Scientist: The target is an FCP1 homology domain-containing protein from Candidatus Levybacteria, possibly just one domain of it, with this sequence: MKYQKIILFDIDYTLFNTDVFKQTDLKKHSVYDEVNNVLKELGKVGILGIFSEGDLEFQKNKLFRTDIQKHFLKAHMHITEKKEKILKKVLRKYKDKKVFLIDDKLSILHLAKTISPSLFAIWVKRGMYAKNQKPIPEFKPDTEVENLKEIIPIILNS

The starting design is a 66-residue minibinder: SREELLARLRPQMRPRSFAAFQRALAEYDSQTGLSSGSSLSREELFAVMDLYDEFRRELAEEEERQ

Co-folded model of the target and the binder:
């Protein structure tokens, strides 16, 4: 059976180069080198969405200033003060879809797999949270990537 | 400068989050003894942003309980 794919991206350290932003006194808004191509290619095979934590306006501005906001319909942009509080509701919205969740924080992926075991959890090992991440006992994401180029064949072949 | 940073950030976030950022700067200065007038290094800004995230989450939770 072929499910429609929904691909949910975190913003910071996933799409948005948060280190450059912080290193430039919060002046330079940029995405990682592969992001534009990845969004173009995955947009052909699935619905692209956002699952991000932070101030709504501040996070939306990151997508706007980097010119990637156009890839995401408003209905699929889930920006919240705390991911844990809305994750179940977000996953219920997509219960009839193949969900890919891409995040640099392993704890969020762990919670998502607990709520929805069929969710495909991709840990992007980039940025300070991934670098400092301790193993979570008895949990492994479905895959681990160093950059988003690696997710294209994974998602296309699913 | 911190004044330039704050002026730049104010229009980019909701008032509650901006207040959380101001509190994070004050808390960081209290913890480290730094002058409020000095520029932040990269490491100091990383630390301030962590405090900001914590205060932002706390304020959002407090409002939801009320």
């Amino acid at each position: 059976m072929k499910y429609q794919k929904i691909i949910l991206f975190d913003i910071d350290y996933t799409l948005f180069n948060t280190d450059v932003f912080k290193q430039t006194d919060l002046k330079k808004h940029s995405v990682y080198d592969e992001v534009n191509n990845v969004l173009k290619e995955l947009g052909k095979v699935g619905i692209l969405g956002i699952f991000s934590e932070g101030d709504l306006e501040f996070q939306k501005n990151k997508l706007f200033r980097t010119d990637i906001q156009k890839h995401f319909l408003k209905a699929h942009m889930h920006i919240t003060e705390k991911k844990e509080k809305i994750l179940k509701k977000v996953l219920r919205k997509y219960k009839d879809k193949k969900v890919f969740l891409i995040d640099d924080k392993l704890s969020i992926l762990h919670l998502a797999k607990t709520i929805s075991p069929s969710l495909f959890a991709i840990w992007v090992k980039r940025g300070m949270y991934a670098k400092n991440q301790k193993p979570i006992p008895e949990f492994k994401p479905d895959t681990e990537v160093e950059n988003l180029k690696e997710i294209i064949p994974i998602i296309l072949n699913s | 400068s911190r004044e330039e940073l704050l002026a730049r950030l104010r229009p980019q976030m909701r008032p509650r989050s901006f207040a959380a950022f101001q509190r994070a700067l004050a808390e960081y200065d209290s913890q480290t003894g730094l002058s409020s007038g000095s520029s932040l290094s990269r490491e100091e800004l990383f630390a301030v942003m962590d405090l900001y995230d914590e205060f932002r989450r706390e304020l959002a939770e407090e409002e939801e309980r009320q």

How does it sit on the target?

Colleague: Every structure and binding effect here is computed, not measured. The binder's first helix lays Leu5, Arg8, Leu9 and Gln12 across the target's Asp25, Leu26 and Phe58. Binder Met13, in the following loop, also meets Phe58, while Arg14 and the second helix reach target Asp55 and Glu81. The third helix runs from the target's Lys22 past Tyr129 to Glu53, Glu81, Lys82 and Lys85.

Scientist: Take each substitution against the incumbent, the best design so far. Does Glu61 to Arg strengthen the binder's hold?

Colleague: No, predicted binding gets weaker. Glu61, on the binder's third helix, forms a salt bridge with target Lys82, whereas arginine finds no lasting partner. Putting a positive charge near that lysine probably trades attraction for repulsion. The starting design remains the incumbent.

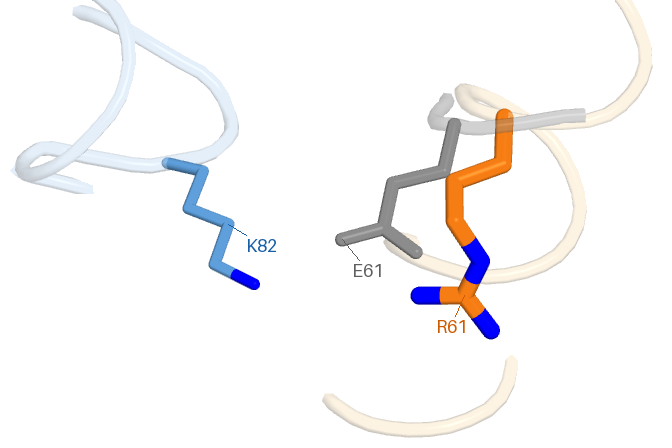
Glu61 to Arg beside target Lys82, with the old side chain in gray, the new one in orange and target residues in blue. These views use one predicted model apiece and draw its polar contacts as dashes; the text follows the consensus of the predictions, so the two can differ.

Scientist: How does Arg56 to Lys look for binding?

Colleague: Poor; modelled binding deteriorates sharply. Arg56, also on the third helix, lies against target Gly54, Asp55 and Glu81, and holds Glu81 by both a salt bridge and a hydrogen bond to its backbone. Lysine keeps only the salt bridge. Binder Met49 also leaves target Lys22, and binder Asp50 loses target Tyr129. Evidently positive charge alone is not enough here.

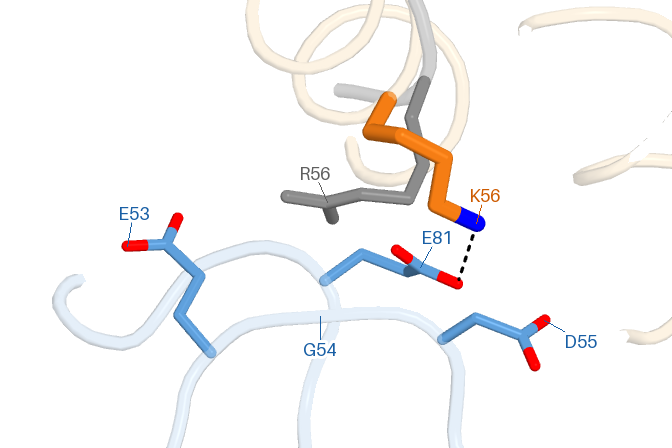
Arg56 to Lys, with target Glu53, Gly54, Asp55 and Glu81.

Scientist: Is Phe46 to Asp tolerated without loss of affinity?

Colleague: Yes, and predicted affinity even improves. Phe46, on the third helix, rests against target Lys22, and aspartate turns that contact into a salt bridge. Binder Arg42 also settles against Lys22, and binder Met49 against target Leu26. Pairing with the lysine's charge seems to suit this spot better than covering it with a ring. This variant becomes the incumbent.

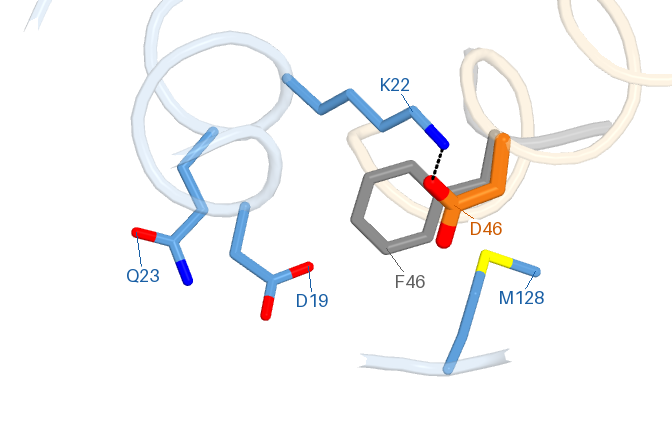
Phe46 to Asp, with target Asp19, Lys22, Gln23 and Met128.

Scientist: What is your best estimate for Leu5 to Ala: does it strengthen, weaken or preserve binding?

Colleague: It weakens it greatly, by this estimate. Leu5, on the first helix, makes a hydrophobic contact with target Leu26. Alanine's methyl group falls short of that leucine and only grazes target Asp25, so the lost nonpolar contact is the likely cost.

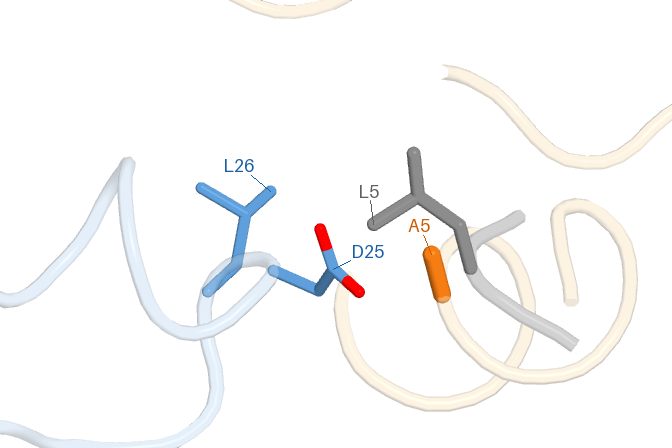
Leu5 to Ala, with target Asp25 and Leu26.

Scientist: Could you tell me whether Arg56 to His improves affinity?

Colleague: No, predicted affinity drops steeply. In the incumbent, Arg56 forms salt bridges with target Glu53 and Glu81, alongside its backbone hydrogen bond and its contact with Gly54 and Asp55. Histidine, shorter and mostly neutral, keeps none of this and appears to offer nothing in exchange.

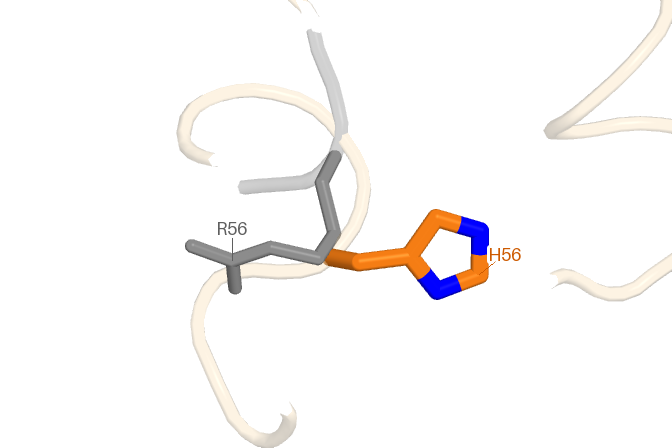
Arg56 to His, with the old binder laid onto the new pose and no target residue near enough to draw.

Scientist: Can I order Asp50 to Tyr without worrying about losing binding?

Colleague: No, binding is expected to drop a long way. Asp50, on the third helix, hydrogen-bonds to target Tyr129. The variant cannot be placed reliably on the target, so its contacts are unknown. A bulky ring may be a poor replacement for a compact hydrogen-bond acceptor.

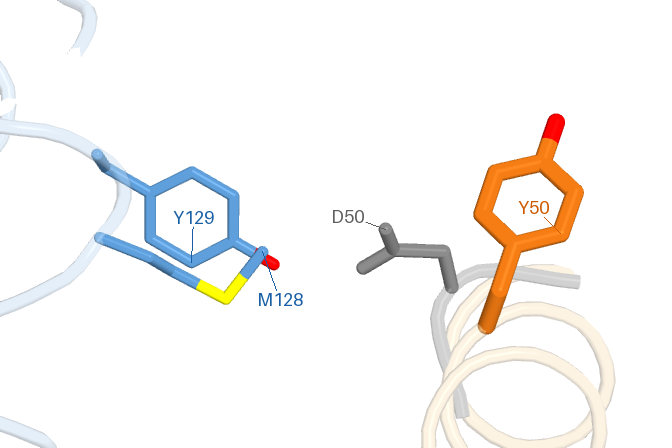
Asp50 to Tyr beside target Met128 and Tyr129, with the variant laid onto the earlier design's pose.

Scientist: Does Tyr52 to Leu strengthen the hold on the target?

Colleague: No, modelled binding gets much weaker. Tyr52, on the third helix, only brushes target Asp55, and leucine makes no persistent contact. Binder Ala60 gains a backbone hydrogen bond to target Lys85, but binder Arg8 loses its salt bridge with Asp25, and Arg42 leaves the target's Lys22 and Gln23. Such scattered changes suggest that the tyrosine helps set how the whole binder sits.

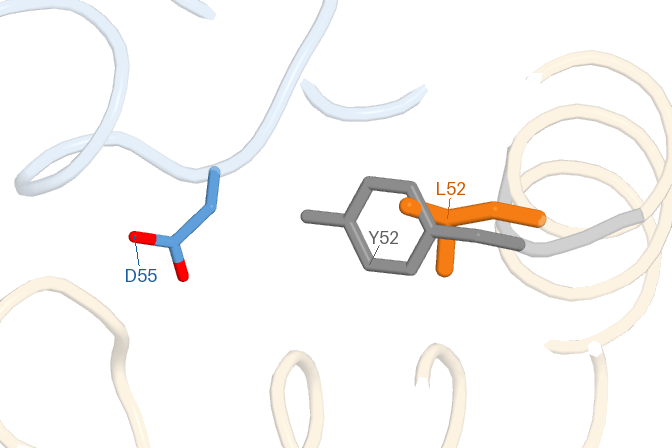
Tyr52 to Leu, with target Asp55.

Scientist: How does Tyr52 to Phe look?

Colleague: Poor, with a large predicted loss and no dependable placement on the target. Phenylalanine lacks only the hydroxyl, which suggests that this group matters, although the tyrosine's faint contact with Asp55 does not explain so large an effect.

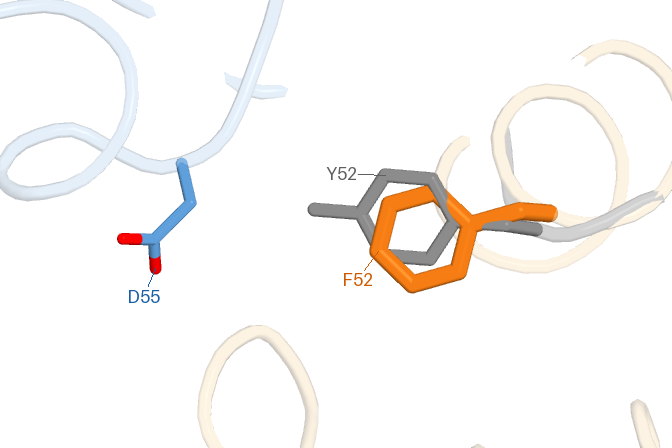
Tyr52 to Phe, with target Asp55.

Scientist: Is Arg56 to Ile tolerated?

Colleague: Yes, with predicted affinity about unchanged. Isoleucine gives up the salt bridges and hydrogen bond and simply leans against target Glu81. Binder Arg14 gains contact with target Glu57, while binder Glu63 comes near the like-charged Glu81. So positive charge is not essential at 56. Nonpolar contact may compensate, but the contacts do not fully explain why isoleucine fares so much better than lysine or histidine. The incumbent keeps its arginine.

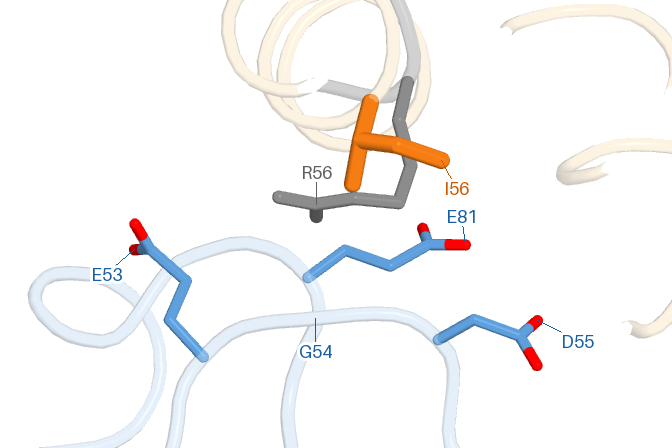
Arg56 to Ile, with target Glu53, Gly54, Asp55 and Glu81.

Scientist: Would you expect Glu61 to Ile to strengthen, weaken or preserve binding?

Colleague: To weaken it severely, by this estimate. Isoleucine cannot form the glutamate's salt bridge with target Lys82, and the variant's position on the target is uncertain. Together with the arginine result, this suggests a preference for negative charge at 61.

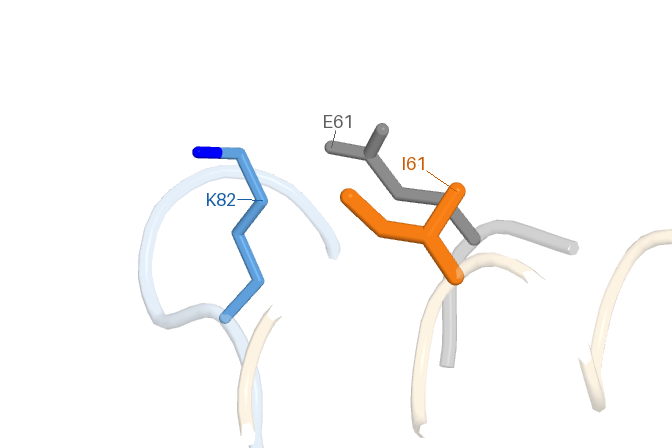
Glu61 to Ile, with target Lys82.

Scientist: Can you say whether Ala60 to Thr improves affinity?

Colleague: No, computed affinity falls heavily. Ala60, on the third helix, sits against target Glu81. No trustworthy arrangement emerges with threonine, so the cause is unclear. Its branched side chain could crowd that contact, and it is also less at home in a helix than alanine.

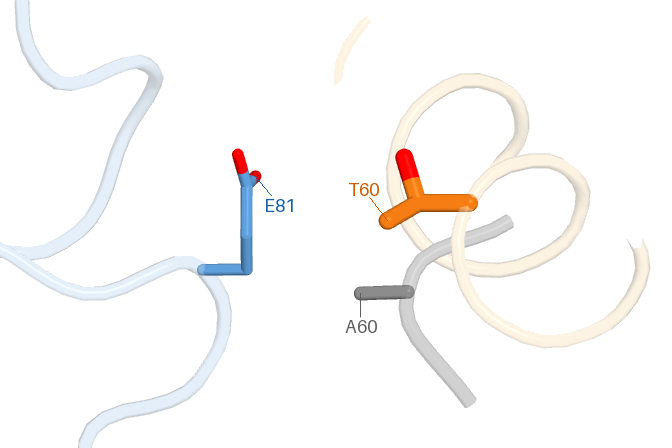
Ala60 to Thr, with target Glu81.

Scientist: Could I order Met13 to Ile without risking binding?

Colleague: No, the prediction is a large drop. From the loop after the first helix, Met13 nestles against target Asp55 and Phe58. The isoleucine variant has no reliable modelled fit. Both residues are hydrophobic, so shape may be the issue: methionine's flexible chain can follow an aromatic ring in ways that a stiffer, branched one cannot.

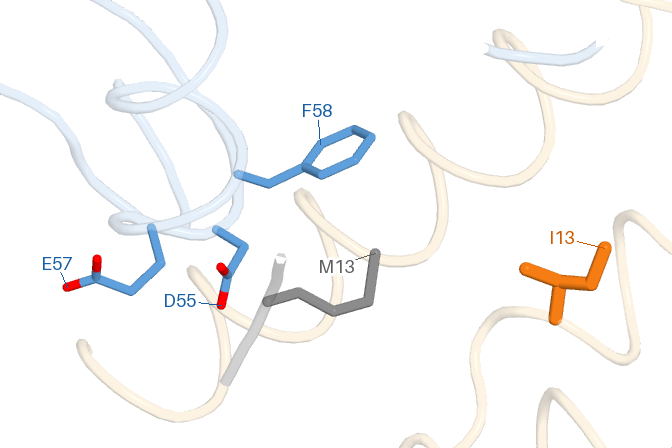
Met13 to Ile beside target Asp55, Glu57 and Phe58, with the variant laid onto the earlier design's pose.

Scientist: Does Tyr52 to Trp strengthen binding?

Colleague: No, predicted binding is far weaker, and where this variant sits is in doubt. Tyrosine's light touch on target Asp55 again explains little. Since leucine, phenylalanine and tryptophan all fare badly, the position may need tyrosine's particular combination of ring size and hydroxyl.

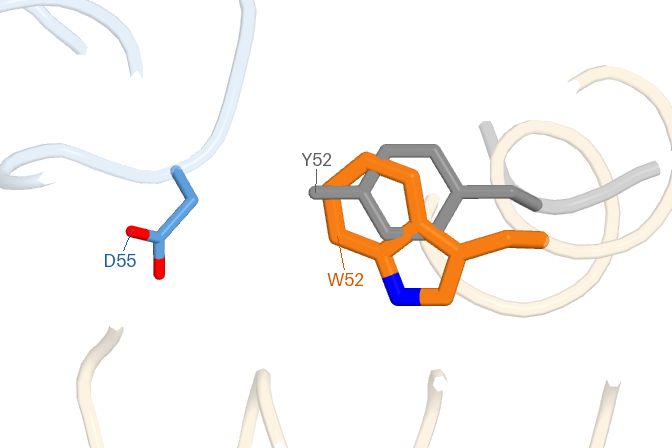
Tyr52 to Trp, with target Asp55.

Scientist: How does Ala20 to Leu look for binding?

Colleague: Promising: modelled binding improves. Neither residue, on the second helix, keeps any contact with the target. Binder Arg14 gains contact with target Glu57, while Arg56 leaves target Asp55, Ala60 leaves Glu81, and Glu64 loses its salt bridge with Lys85. Those changes do not account for the gain; perhaps leucine steadies the binder's own fold. This variant becomes the incumbent, carrying Asp46 and Leu20.

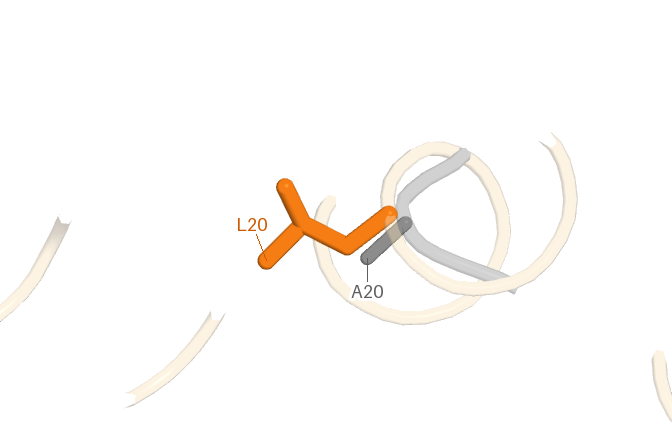
Ala20 to Leu, with no target residue near enough to draw.

Scientist: Is Gln31 to Arg tolerated without loss of affinity?

Colleague: Yes, predicted affinity is essentially unchanged. Position 31, on the second helix, does not engage the target with either side chain, which probably explains the tolerance. Binder Glu61 gains some close contact with target Lys82, without evident benefit, and the incumbent keeps Gln31.

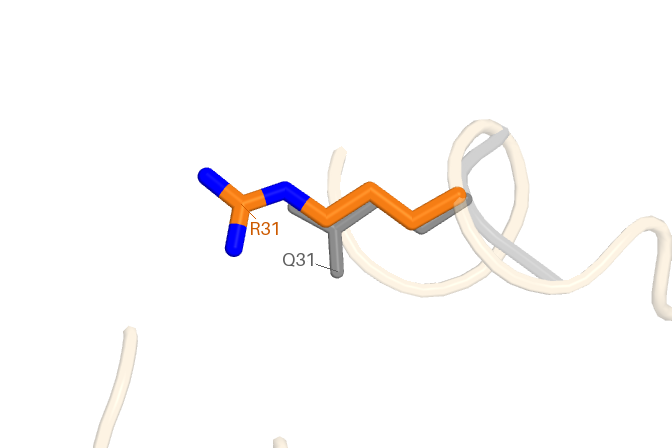
Gln31 to Arg, with no target residue near enough to draw.

Scientist: What is your estimate for Arg42 to Gly: stronger, weaker or preserved?

Colleague: Weaker, by this estimate. In the incumbent, Arg42 on the third helix forms a salt bridge with target Asp19 and lies along Lys22. Glycine loses both, and binder Met49 slips off target Leu26. The missing side chain is the likely cause, though glycine may also loosen the helix.

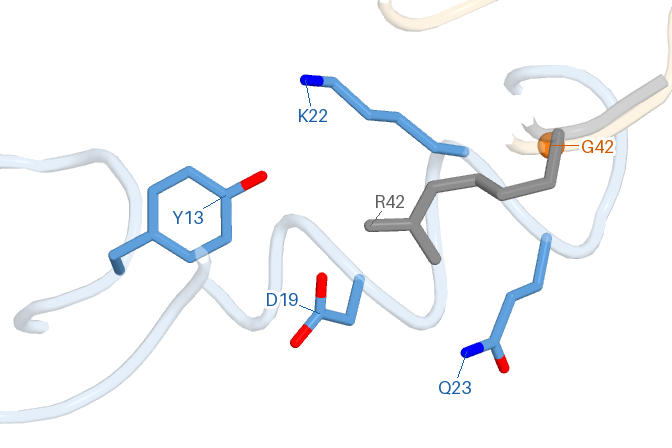
Arg42 to Gly, with target Tyr13, Asp19, Lys22 and Gln23.

Scientist: Could you tell me whether Glu61 to Asp improves affinity?

Colleague: No, predicted affinity is steady. Aspartate keeps the salt bridge with target Lys82, rests against it, and also pairs with target Lys85. Binder Ala60 and Glu64 engage Lys85 too, without a net gain. Negative charge seems to matter more than length at 61. The incumbent keeps its glutamate.

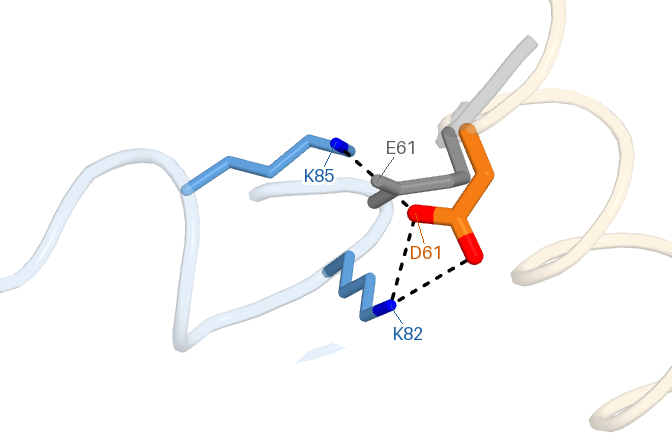
Glu61 to Asp, with target Lys82 and Lys85.

Scientist: Which design comes out best overall?

Colleague: The one combining Phe46 to Asp with Ala20 to Leu. It is predicted to bind far better than the starting design, and its interface is modelled with confidence. Its sequence is: SREELLARLRPQMRPRSFALFQRALAEYDSQTGLSSGSSLSREELDAVMDLYDEFRRELAEEEERQ

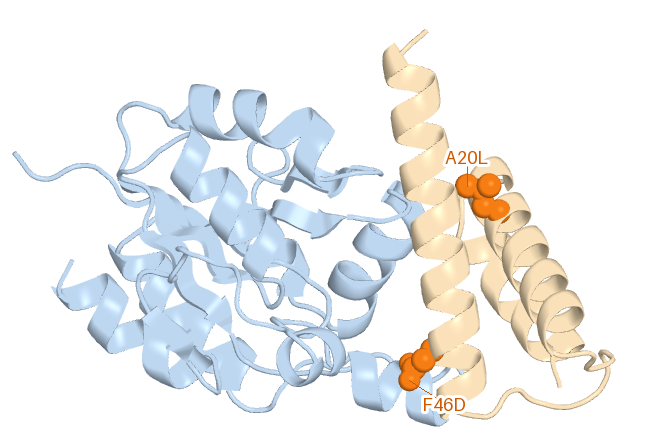
The whole final complex, with the target in pale blue, the binder in pale orange and the side chains at binder positions 20 and 46 as orange spheres.

Scientist: What does this target want from a binder?

Colleague: The predictions favor hydrophobic cover for the target's Leu26 and Phe58, from leucine at binder position 5 and methionine at 13. Binder Arg8, Leu9, Gln12, Arg14, Ser17, Leu45, Met49 and Arg57 also line the interface, though no substitution tests them.

Along the third helix, they favor polar partners matched to the target: arginine at 42 for Asp19, aspartate at 46 for Lys22, aspartate at 50 for Tyr129, and either acidic residue at 61 for Lys82. Position 56, beside target Glu81, takes arginine or isoleucine. Tyrosine at 52 and leucine at 20 are preferred despite little or no target contact, while 31 accepts glutamine or arginine.

On these predictions, avoid shrinking Leu5 or Arg42, removing the negative charge at 61, or putting a bulky ring at 50. Be wary of seemingly mild substitutions too: Met13 to Ile, Tyr52 to Phe, Arg56 to Lys and Ala60 to Thr all carry large predicted losses, as does histidine at 56.